Editing a minibinder against a putative xylanase/chitin deacetylase

The target was a putative xylanase/chitin deacetylase from Bacteroidota, possibly one domain of the full protein.

Target sequence: MKPTTIPAFLRMFYPSLLWQMPEGNKRLYLTFDDGPNPEVTPVVLDLLKSYSAHATFFCVGDNVRKYPETYKQVLSHGHLTGNHSYNHLNGWKTSLNTYYENVVSTKQYIDSEWFRPPYGRITPSQIQALKKEFKIVMWSVLSYDFDAETSQEQCINNVVSNLNDGAIIVFHDSRKAVKNMLPALEATLKEGIARGFSFERLDK

The starting minibinder, 81 residues long: MVSVDELTVKEKAQYLFAVNHGDPETQRKARQILEEPDGPNEMGFTRYDDLLVAAMEYIEASDPSALDAFGRTFEEVKRAA

In silico complex, binder last:
């Protein structure tokens, strides 16, 4: 199943999570999962800069440990960063204590109160434990840029046809996604600006 | 309650609705059933955790019809509440 947007009933399973930002400000919220990647992330940063856009990067702690200079570039370009666990844990397959300790210890690499569960997979108990320290972020629109069966054109359409005020949009700054991600990101930036949106960080 | 895996789709939807969107007394009763009698398992998961995972695995693993069927069932439960 590949839902581009989140059906309302699914959001009702997770009432305390952040699925969408408030409407009324003509803002779109680009988010990037799984970075930093020294080959891909800098290209994303240059593209965002050329459109005067800002975003939020949910980084994997292990990647920050390996590529601290790329992480510093994300920060120096004015973007928000968030926690994506140390090693991309699946919350449905990870004990509560292991999941909690993994995410919290990742703060040593990623000093942020923003967390997105890898795969969007998190349990109620994990939410209760983590919400004391984090705003837990889901999404409104998923590009499927990582999916080998999704064409570039389909990836563009997944996002551009769903540019609603306050939308939280997911891309991946990874080697696997880059071929689909970059065309879709540029199309999104062009269309969003043409419609009068600005691209903002989650904390603004 | 019996094992979460033995619940029908409708029963799963009923518990998920009750625990999140019932009136305060209904939420309290649902939470008590889902979280207290057996306590968490070795992973620290309650019945509520298992219920949510089971529902989401059903939705993800199946073809497009499963997402729609669960959605329709959940809306029927919501209307009946």
């Amino acid at each position: 199943m590949k839902p581009t947007t989140i059906p309302a009933f699914l959001r009702m399973f997770y009432p305390s999570l952040l699925w969408q930002m408030p409407e009324g400000n003509k803002r779109l919220y680009l988010t990037f999962d799984d970075g930093p990647n020294p080959e891909v992330t800098p290209v994303v940063l240059d593209l965002l800069k050329s459109y005067s856009a800002h975003a939020t990067f949910f980084c994997v702690g292990d990647n920050v440990r390996k590529y601290p200079e790329t992480y510093k570039q994300v920060l120096s370009h004015g973007h928000l960063t968030g926690n994506h666990s140390y090693n991309h844990l699946n919350g449905w397959k990870t004990s509560l204590n292991t999941y909690y300790e993994n995410v919290v210890s990742t703060k040593q690499y990623i000093d942020s109160e923003w967390f997105r569960p890898p795969y969007g997979r998190i349990t109620p108990s994990q939410i209760q434990a983590l919400k004391k320290e984090f705003k837990i972020v889901m999404w409104s629109v998923l590009s499927y840029d990582f999916d080998a069966e999704t064409s570039q054109e389909q990836c563009i359409n997944n996002v551009v046809s769903n540019l609603n005020d306050g939308a939280i949009i997911v891309f991946h700054d990874s080697r696997k996604a880059v071929k689909n991600m970059l065309p879709a990101l540029e199309a999104t930036l062009k269309e969003g600006i043409a419609r009068g949106f600005s691209f903002e960080r989650l904390d603004k | 309650m019996v094992s979460v895996d033995e619940l029908t789709v409708k029963e799963k939807a009923q518990y998920l609705f009750a625990v999140n969107h019932g009136d305060p007394e209904t939420q309290r009763k649902a939470r008590q059933i889902l979280e207290e009698p057996d306590g968490p398992n070795e992973m620290g998961f309650t019945r509520y955790d298992d219920l949510l995972v089971a529902a989401m695995e059903y939705i993800e693993a199946s073809d497009p019809s499963a997402l729609d069927a669960f959605g329709r069932t959940f809306e029927e439960v919501k209307r009946a509440a």

The target's site joined a hydrophobic N-terminal stretch, including Phe9, Met12 and Phe13, to a loop bearing Trp92 and Lys93 and a more polar segment from Arg121 to Gln126. All structures and changes in binding described here were computed, not measured. Below, residues belong to the binder unless labelled as the target's, and the template is the best design so far.

1. The first candidate had tryptophan in place of loop residue Asp63, which grazed target Met1, and leucine in place of Phe70, which lay in helix 4 against target Phe9 and Phe13. With these edits introduced, predicted affinity fell. Trp63 met target Met1, Lys2 and Pro3, but Leu70 kept only target Phe9. Lost aromatic packing may have outweighed contacts with the chain's end.

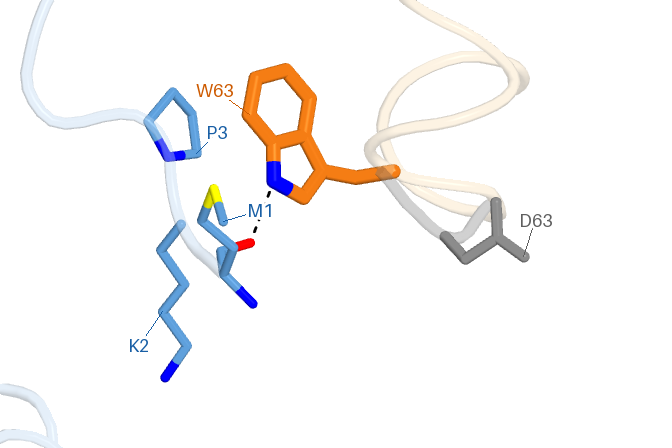
Tryptophan (orange) in place of Asp63 (gray), with target Met1, Lys2 and Pro3 (blue). Only one of the repeated predictions is pictured each time, with dashes for its possible hydrogen bonds; the discussion ignores those that don't recur across predictions.

2. Glutamine went in place of both Gly44, a loop residue brushing target Leu96 and Ser125, and Glu57 in helix 3, which touched target Trp92 and salt-bridged target Lys93. Upon these edits, the complex was predicted to form far less readily. No reliable binding arrangement emerged. Losing either the charge pair or glycine's flexibility could have been responsible.

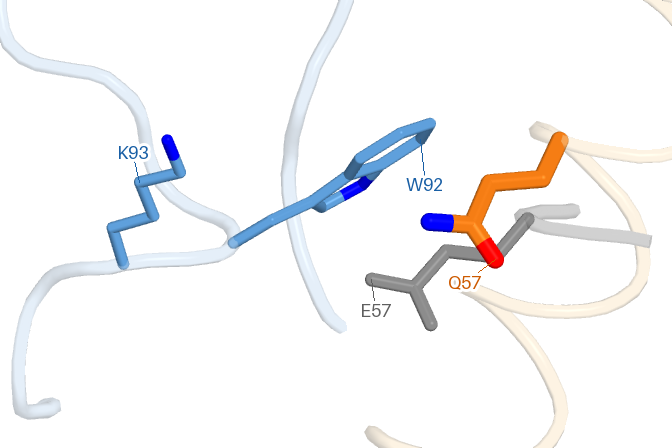
Glutamine in place of Glu57, with target Trp92 and Lys93.

3. Histidine went in place of Phe45, a loop residue contacting target Trp92, Thr94, Ser95 and Thr123, and alanine in place of Gly71, which grazed target Phe9. The variant was predicted to bind worse. Ala71 rested on target Phe9, but His45 made no lasting contact, suggesting that a smaller, polar ring filled this spot poorly.

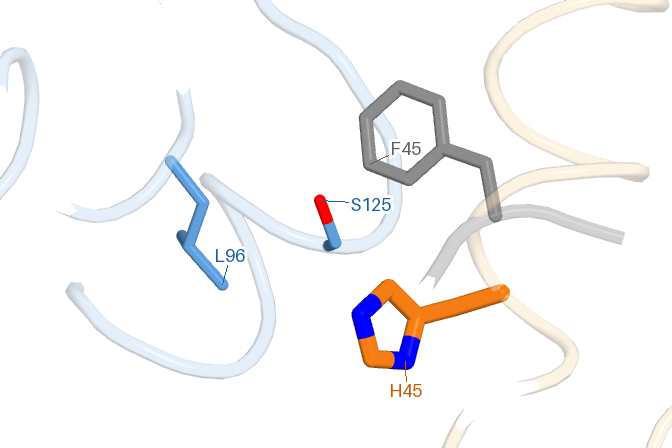
Histidine in place of Phe45, with target Leu96 and Ser125 and the old binder overlaid on the new pose.

4. In helix 1, leucine went in place of Gln14, which had no steady target partner, and tyrosine in place of His21, which touched target Met12 and hydrogen-bonded to its backbone. With these edits introduced, predicted affinity rose, and this candidate became the template. Neither new residue held a contact, but Lys10 gained packing and a backbone hydrogen bond at target Phe13, which Leu16 and Leu52 released. The benefit may have been indirect and could not be assigned to either edit.

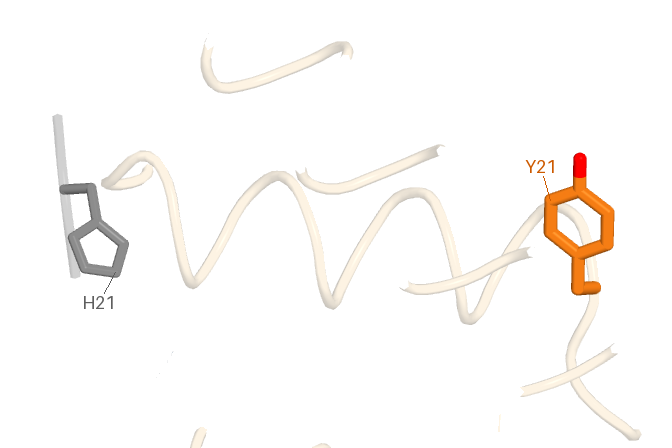
Tyrosine in place of His21, with the old binder overlaid on the new pose and no target residue near enough to draw.

5. Glutamate went in place of Met56 and tyrosine in place of Glu60. Both original helix 3 residues touched target Trp92, and Glu60 salt-bridged target Arg121. Upon these edits, the modelled complex formed far less readily. The binder could not be placed with confidence. Burying a charge and breaking the salt bridge were both plausible costs.

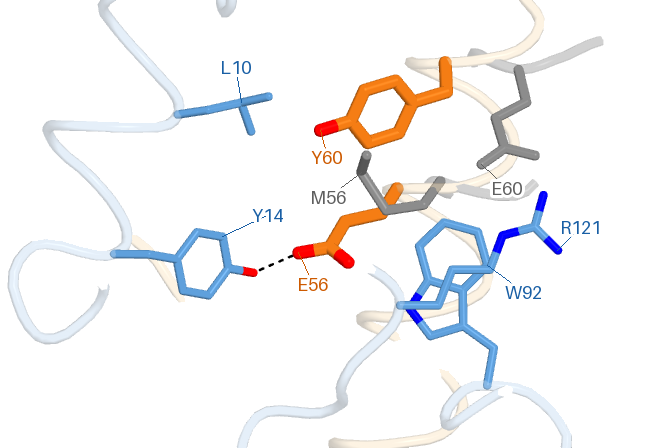
Glutamate in place of Met56 and tyrosine in place of Glu60, with target Leu10, Tyr14, Trp92 and Arg121.

6. Methionine went in place of both Tyr48 and Val53, helix 3 residues resting on target Pro124 and Trp92, respectively. The variant was predicted to bind much worse. Met48 lost contact, Met53 reached target Trp92 and Thr123, and the binder shifted. Ring packing against proline may have been missed, or position 53 crowded.

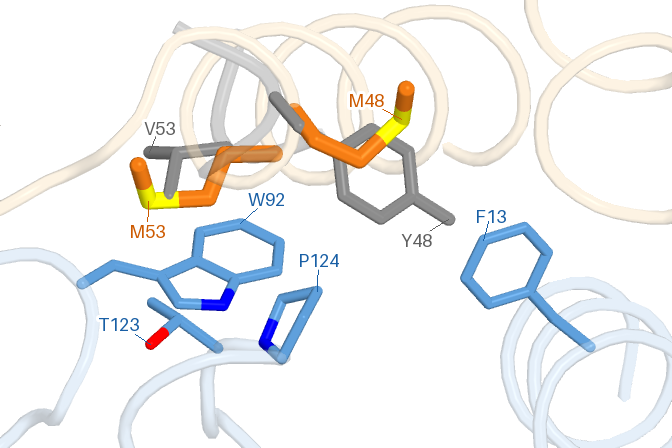
Methionine in place of Tyr48 and Val53, with target Phe13, Trp92, Thr123 and Pro124.

7. Proline went in place of Asp49, which hydrogen-bonded to the side chain and backbone of target Ser125, and arginine in place of Glu57, the partner of target Lys93. With these edits introduced, predicted affinity fell sharply. No dependable structure resulted. Proline could not supply those hydrogen bonds, and arginine probably repelled the lysine.

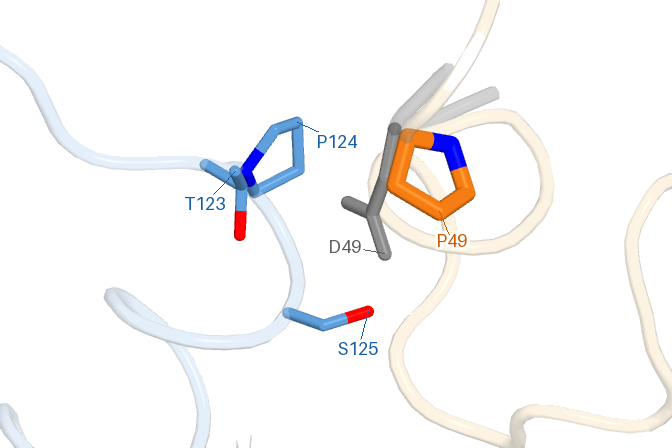
Proline in place of Asp49, overlaid on the template's pose, with target Thr123, Pro124 and Ser125.

8. Isoleucine went in place of Asp63 and phenylalanine in place of Gly71, which had skimmed target Met1 and Phe9, respectively. Upon these edits, the complex was predicted to form less readily. Ile63 found no steady partner. Phe71 met target Met12 while Phe45 left target Trp92 and Thr94, as though bulk on helix 4 had loosened another part of the interface.

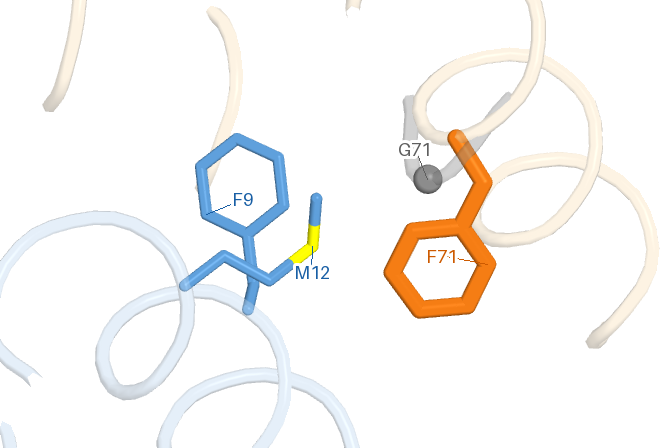
Phenylalanine in place of Gly71, with target Phe9 and Met12.

9. Tyrosine went in place of Asp49, the hydrogen-bond partner of target Ser125, and leucine in place of Ser62, a loop residue brushing target Met1. The variant was predicted to bind far worse. Its placement was uncertain, but together with candidate 7 it suggested that position 49 needed a compact hydrogen-bond acceptor.

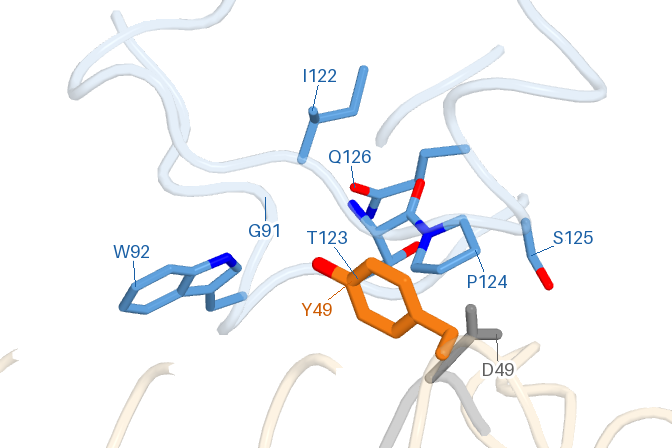
Tyrosine in place of Asp49, overlaid on the template's pose, with target residues including Trp92, Thr123 and Ser125.

10. The sole edit was lysine in place of Leu67, a helix 4 residue nestled against target Met1, Pro7 and Phe9. With lysine introduced, predicted affinity fell steeply. Lys67 touched only target Thr5, and Phe74 lost target Phe9. This greasy patch probably had little to offer a charged side chain.

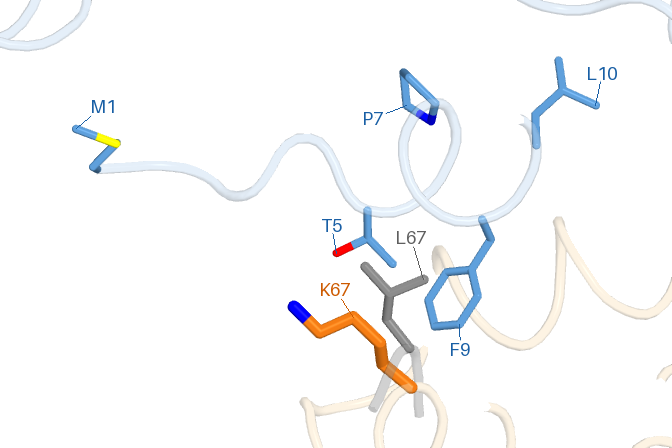
Lysine in place of Leu67, with target Met1, Thr5, Pro7, Phe9 and Leu10.

11. Phenylalanine went in place of Leu67, which touched target Met1, Pro7 and Phe9, and lysine in place of Gly71, beside that same Phe9. Upon these edits, the modelled complex formed less readily. Phe67 contacted target Thr5, Ala8, Phe9 and Met12, and Lys71 also reached that methionine, but Phe45 and Glu60 lost target Trp92. Added bulk again seemed to cost contacts elsewhere.

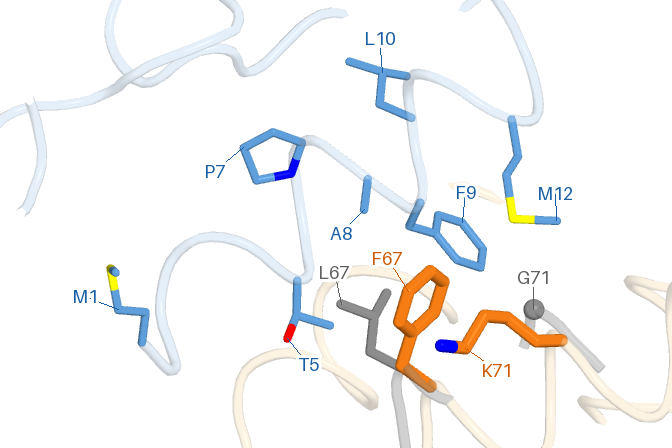
Phenylalanine in place of Leu67 and lysine in place of Gly71, with target residues including Thr5, Ala8, Phe9 and Met12.

12. Glutamine went in place of Asp50, a helix 3 residue without a lasting target contact. The variant was predicted to bind better and became the template. Gln50 also stayed clear of the target. However, Leu14 now touched target Phe13, Tyr48 hydrogen-bonded to that residue's backbone, and Lys10 switched its bond to the backbone of target Met12. Removing the charge may have let the helices settle differently, though the contacts did not show how.

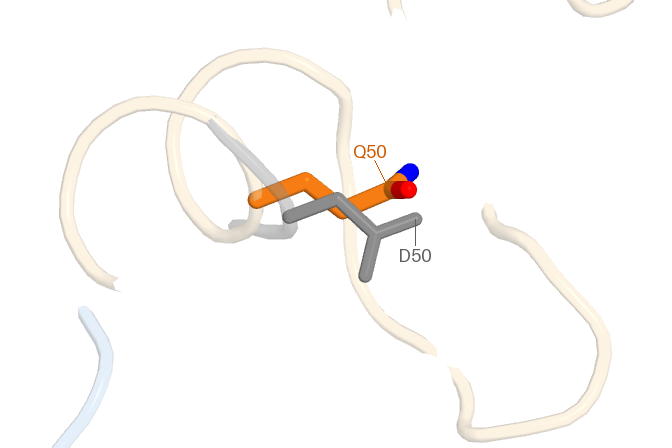
Glutamine in place of Asp50, with no target residue near enough to draw.

13. Valine went in place of Met56, which spanned target Leu10 and Trp92, and isoleucine in place of Leu67, which met target Met1, Pro7 and Phe9. With these edits introduced, predicted affinity fell. Val56 touched target Ile6, Phe9 and Trp92, and Ile67 touched target Thr5 and Phe9, but Lys10, Tyr48 and Ser62 lost hydrogen bonds. Both replacements were hydrophobic, so their beta-branched shape was a likelier problem than polarity.

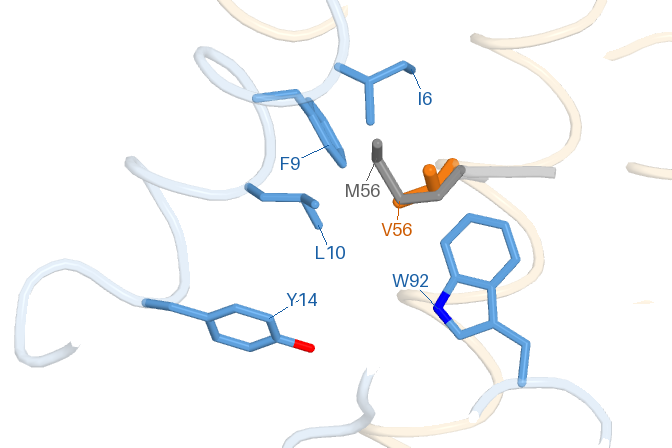
Valine in place of Met56, with target Ile6, Phe9, Leu10, Tyr14 and Trp92.

14. Valine went in place of Thr46, a loop residue grazing target Ser125, and phenylalanine in place of Val53, which sat against target Trp92. Upon these edits, the complex was predicted to form far less readily. Both positions kept their partners, but Phe45 lost target Trp92 and Thr94, perhaps displaced by the new ring.

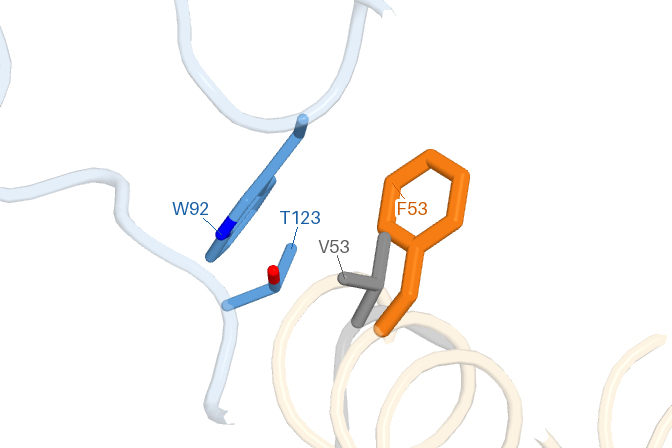
Phenylalanine in place of Val53, with target Trp92 and Thr123.

15. Tyrosine went in place of both Leu14 and Val53, which contacted target Phe13 and Trp92, respectively. The variant was predicted to bind much worse. No trustworthy arrangement was found. Methionine, phenylalanine and tyrosine at position 53 had all accompanied large losses, suggesting limited room, although none was tested alone.

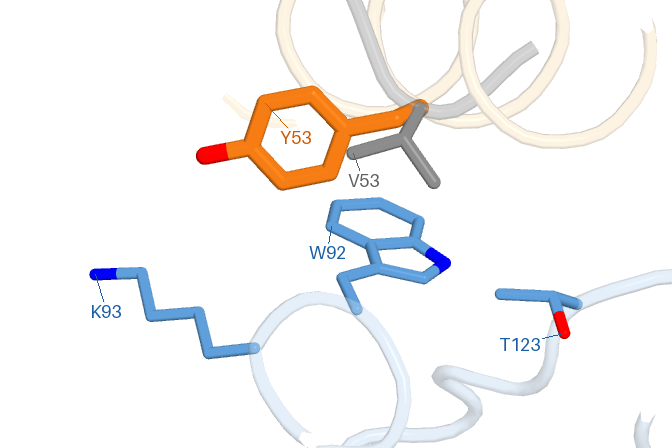
Tyrosine in place of Val53, with target Trp92, Lys93 and Thr123.

16. Tyrosine went in place of Lys10, which touched target Phe13 and bonded to the backbone of target Met12, and tryptophan in place of Gly71, near target Phe9. With these edits introduced, predicted affinity fell. Tyr10 kept the packing without the hydrogen bond, Trp71 covered target Phe9 and Met12, and Tyr48 and Ser62 lost their bonds too. The extra packing apparently did not compensate.

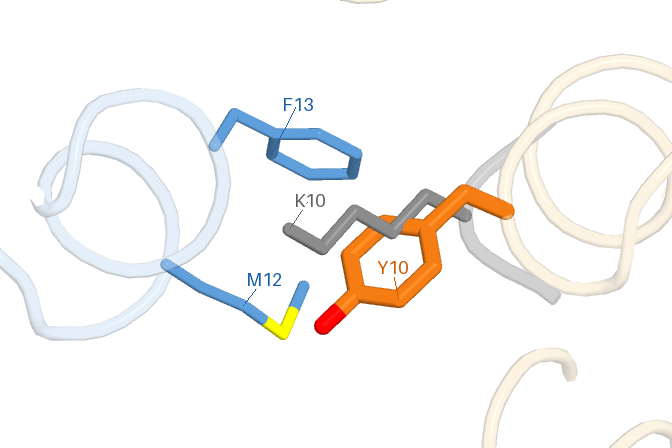
Tyrosine in place of Lys10, with target Met12 and Phe13.

17. Glutamate went in place of Leu14, which touched target Phe13, and methionine in place of Phe74, which covered target Phe9, Met12 and Phe13 from helix 4. Upon these edits, the modelled complex formed far less readily. Glu14 held no contact, and Met74 kept only target Phe13. Both edits probably thinned the cover over this hydrophobic patch.

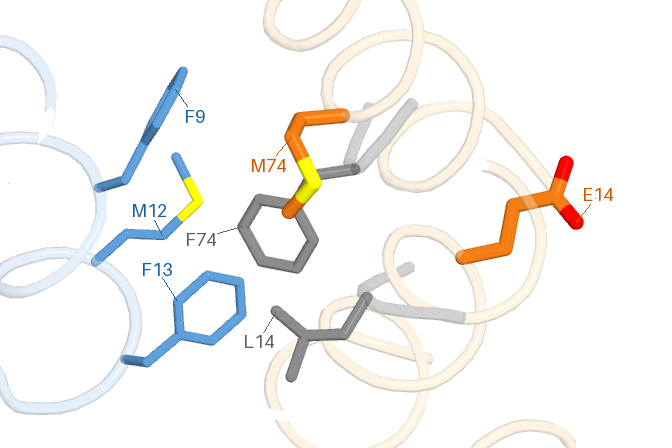
Glutamate in place of Leu14 and methionine in place of Phe74, with target Phe9, Met12 and Phe13.

18. Glutamine went in place of Phe74, the ring against target Phe9, Met12 and Phe13. The variant was predicted to bind worse. Gln74 merely brushed target Met12, and Lys10 and Tyr48 lost their hydrogen bonds. A polar amide seemed a poor substitute for a broad nonpolar ring.

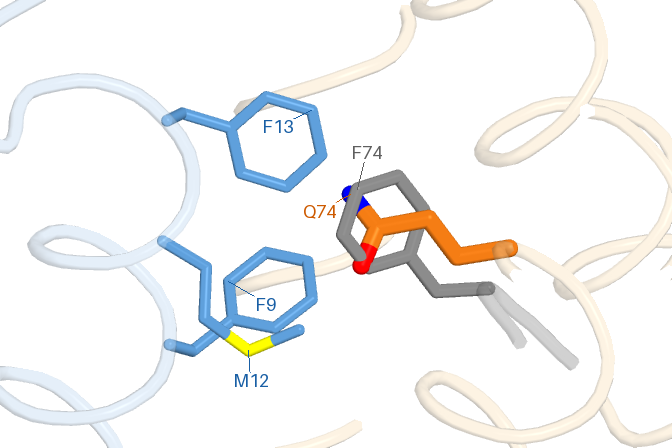
Glutamine in place of Phe74, with target Phe9, Met12 and Phe13.

The best design overall was candidate 12, carrying leucine in place of Gln14, tyrosine in place of His21 and glutamine in place of Asp50. It was predicted to bind far better than the starting design, with a confidently modelled interface.

Final sequence: MVSVDELTVKEKALYLFAVNYGDPETQRKARQILEEPDGPNEMGFTRYDQLLVAAMEYIEASDPSALDAFGRTFEEVKRAA

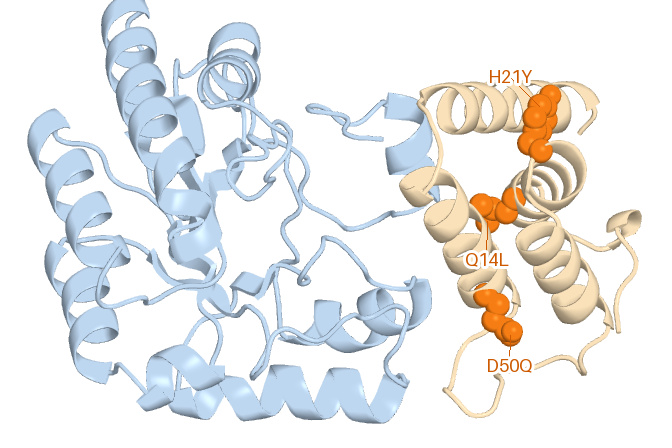
The final complex, with the target pale blue, the binder pale orange and side chains differing from the start as orange spheres.

The predictions favored hydrophobic cover for the target's Phe9, Met12 and Phe13, supplied by Leu14, Leu67, Phe70 and Phe74, with single edits supporting leucine at 67 and phenylalanine at 74. Around target Trp92 they favored aromatic Phe45, compact Val53 and flexible Met56. The preferred polar contacts were Asp49 with target Ser125, Glu57 and Glu60 with target Lys93 and Arg121, and Lys10 and Tyr48 with the target's backbone. Most of these preferences were inferred from paired edits.

The predictions disfavored charged or polar residues on the hydrophobic patches, removal of the interface acids, and larger residues at 53 or 71. Predicted gains came from edits at the margins that left the central side chains in place.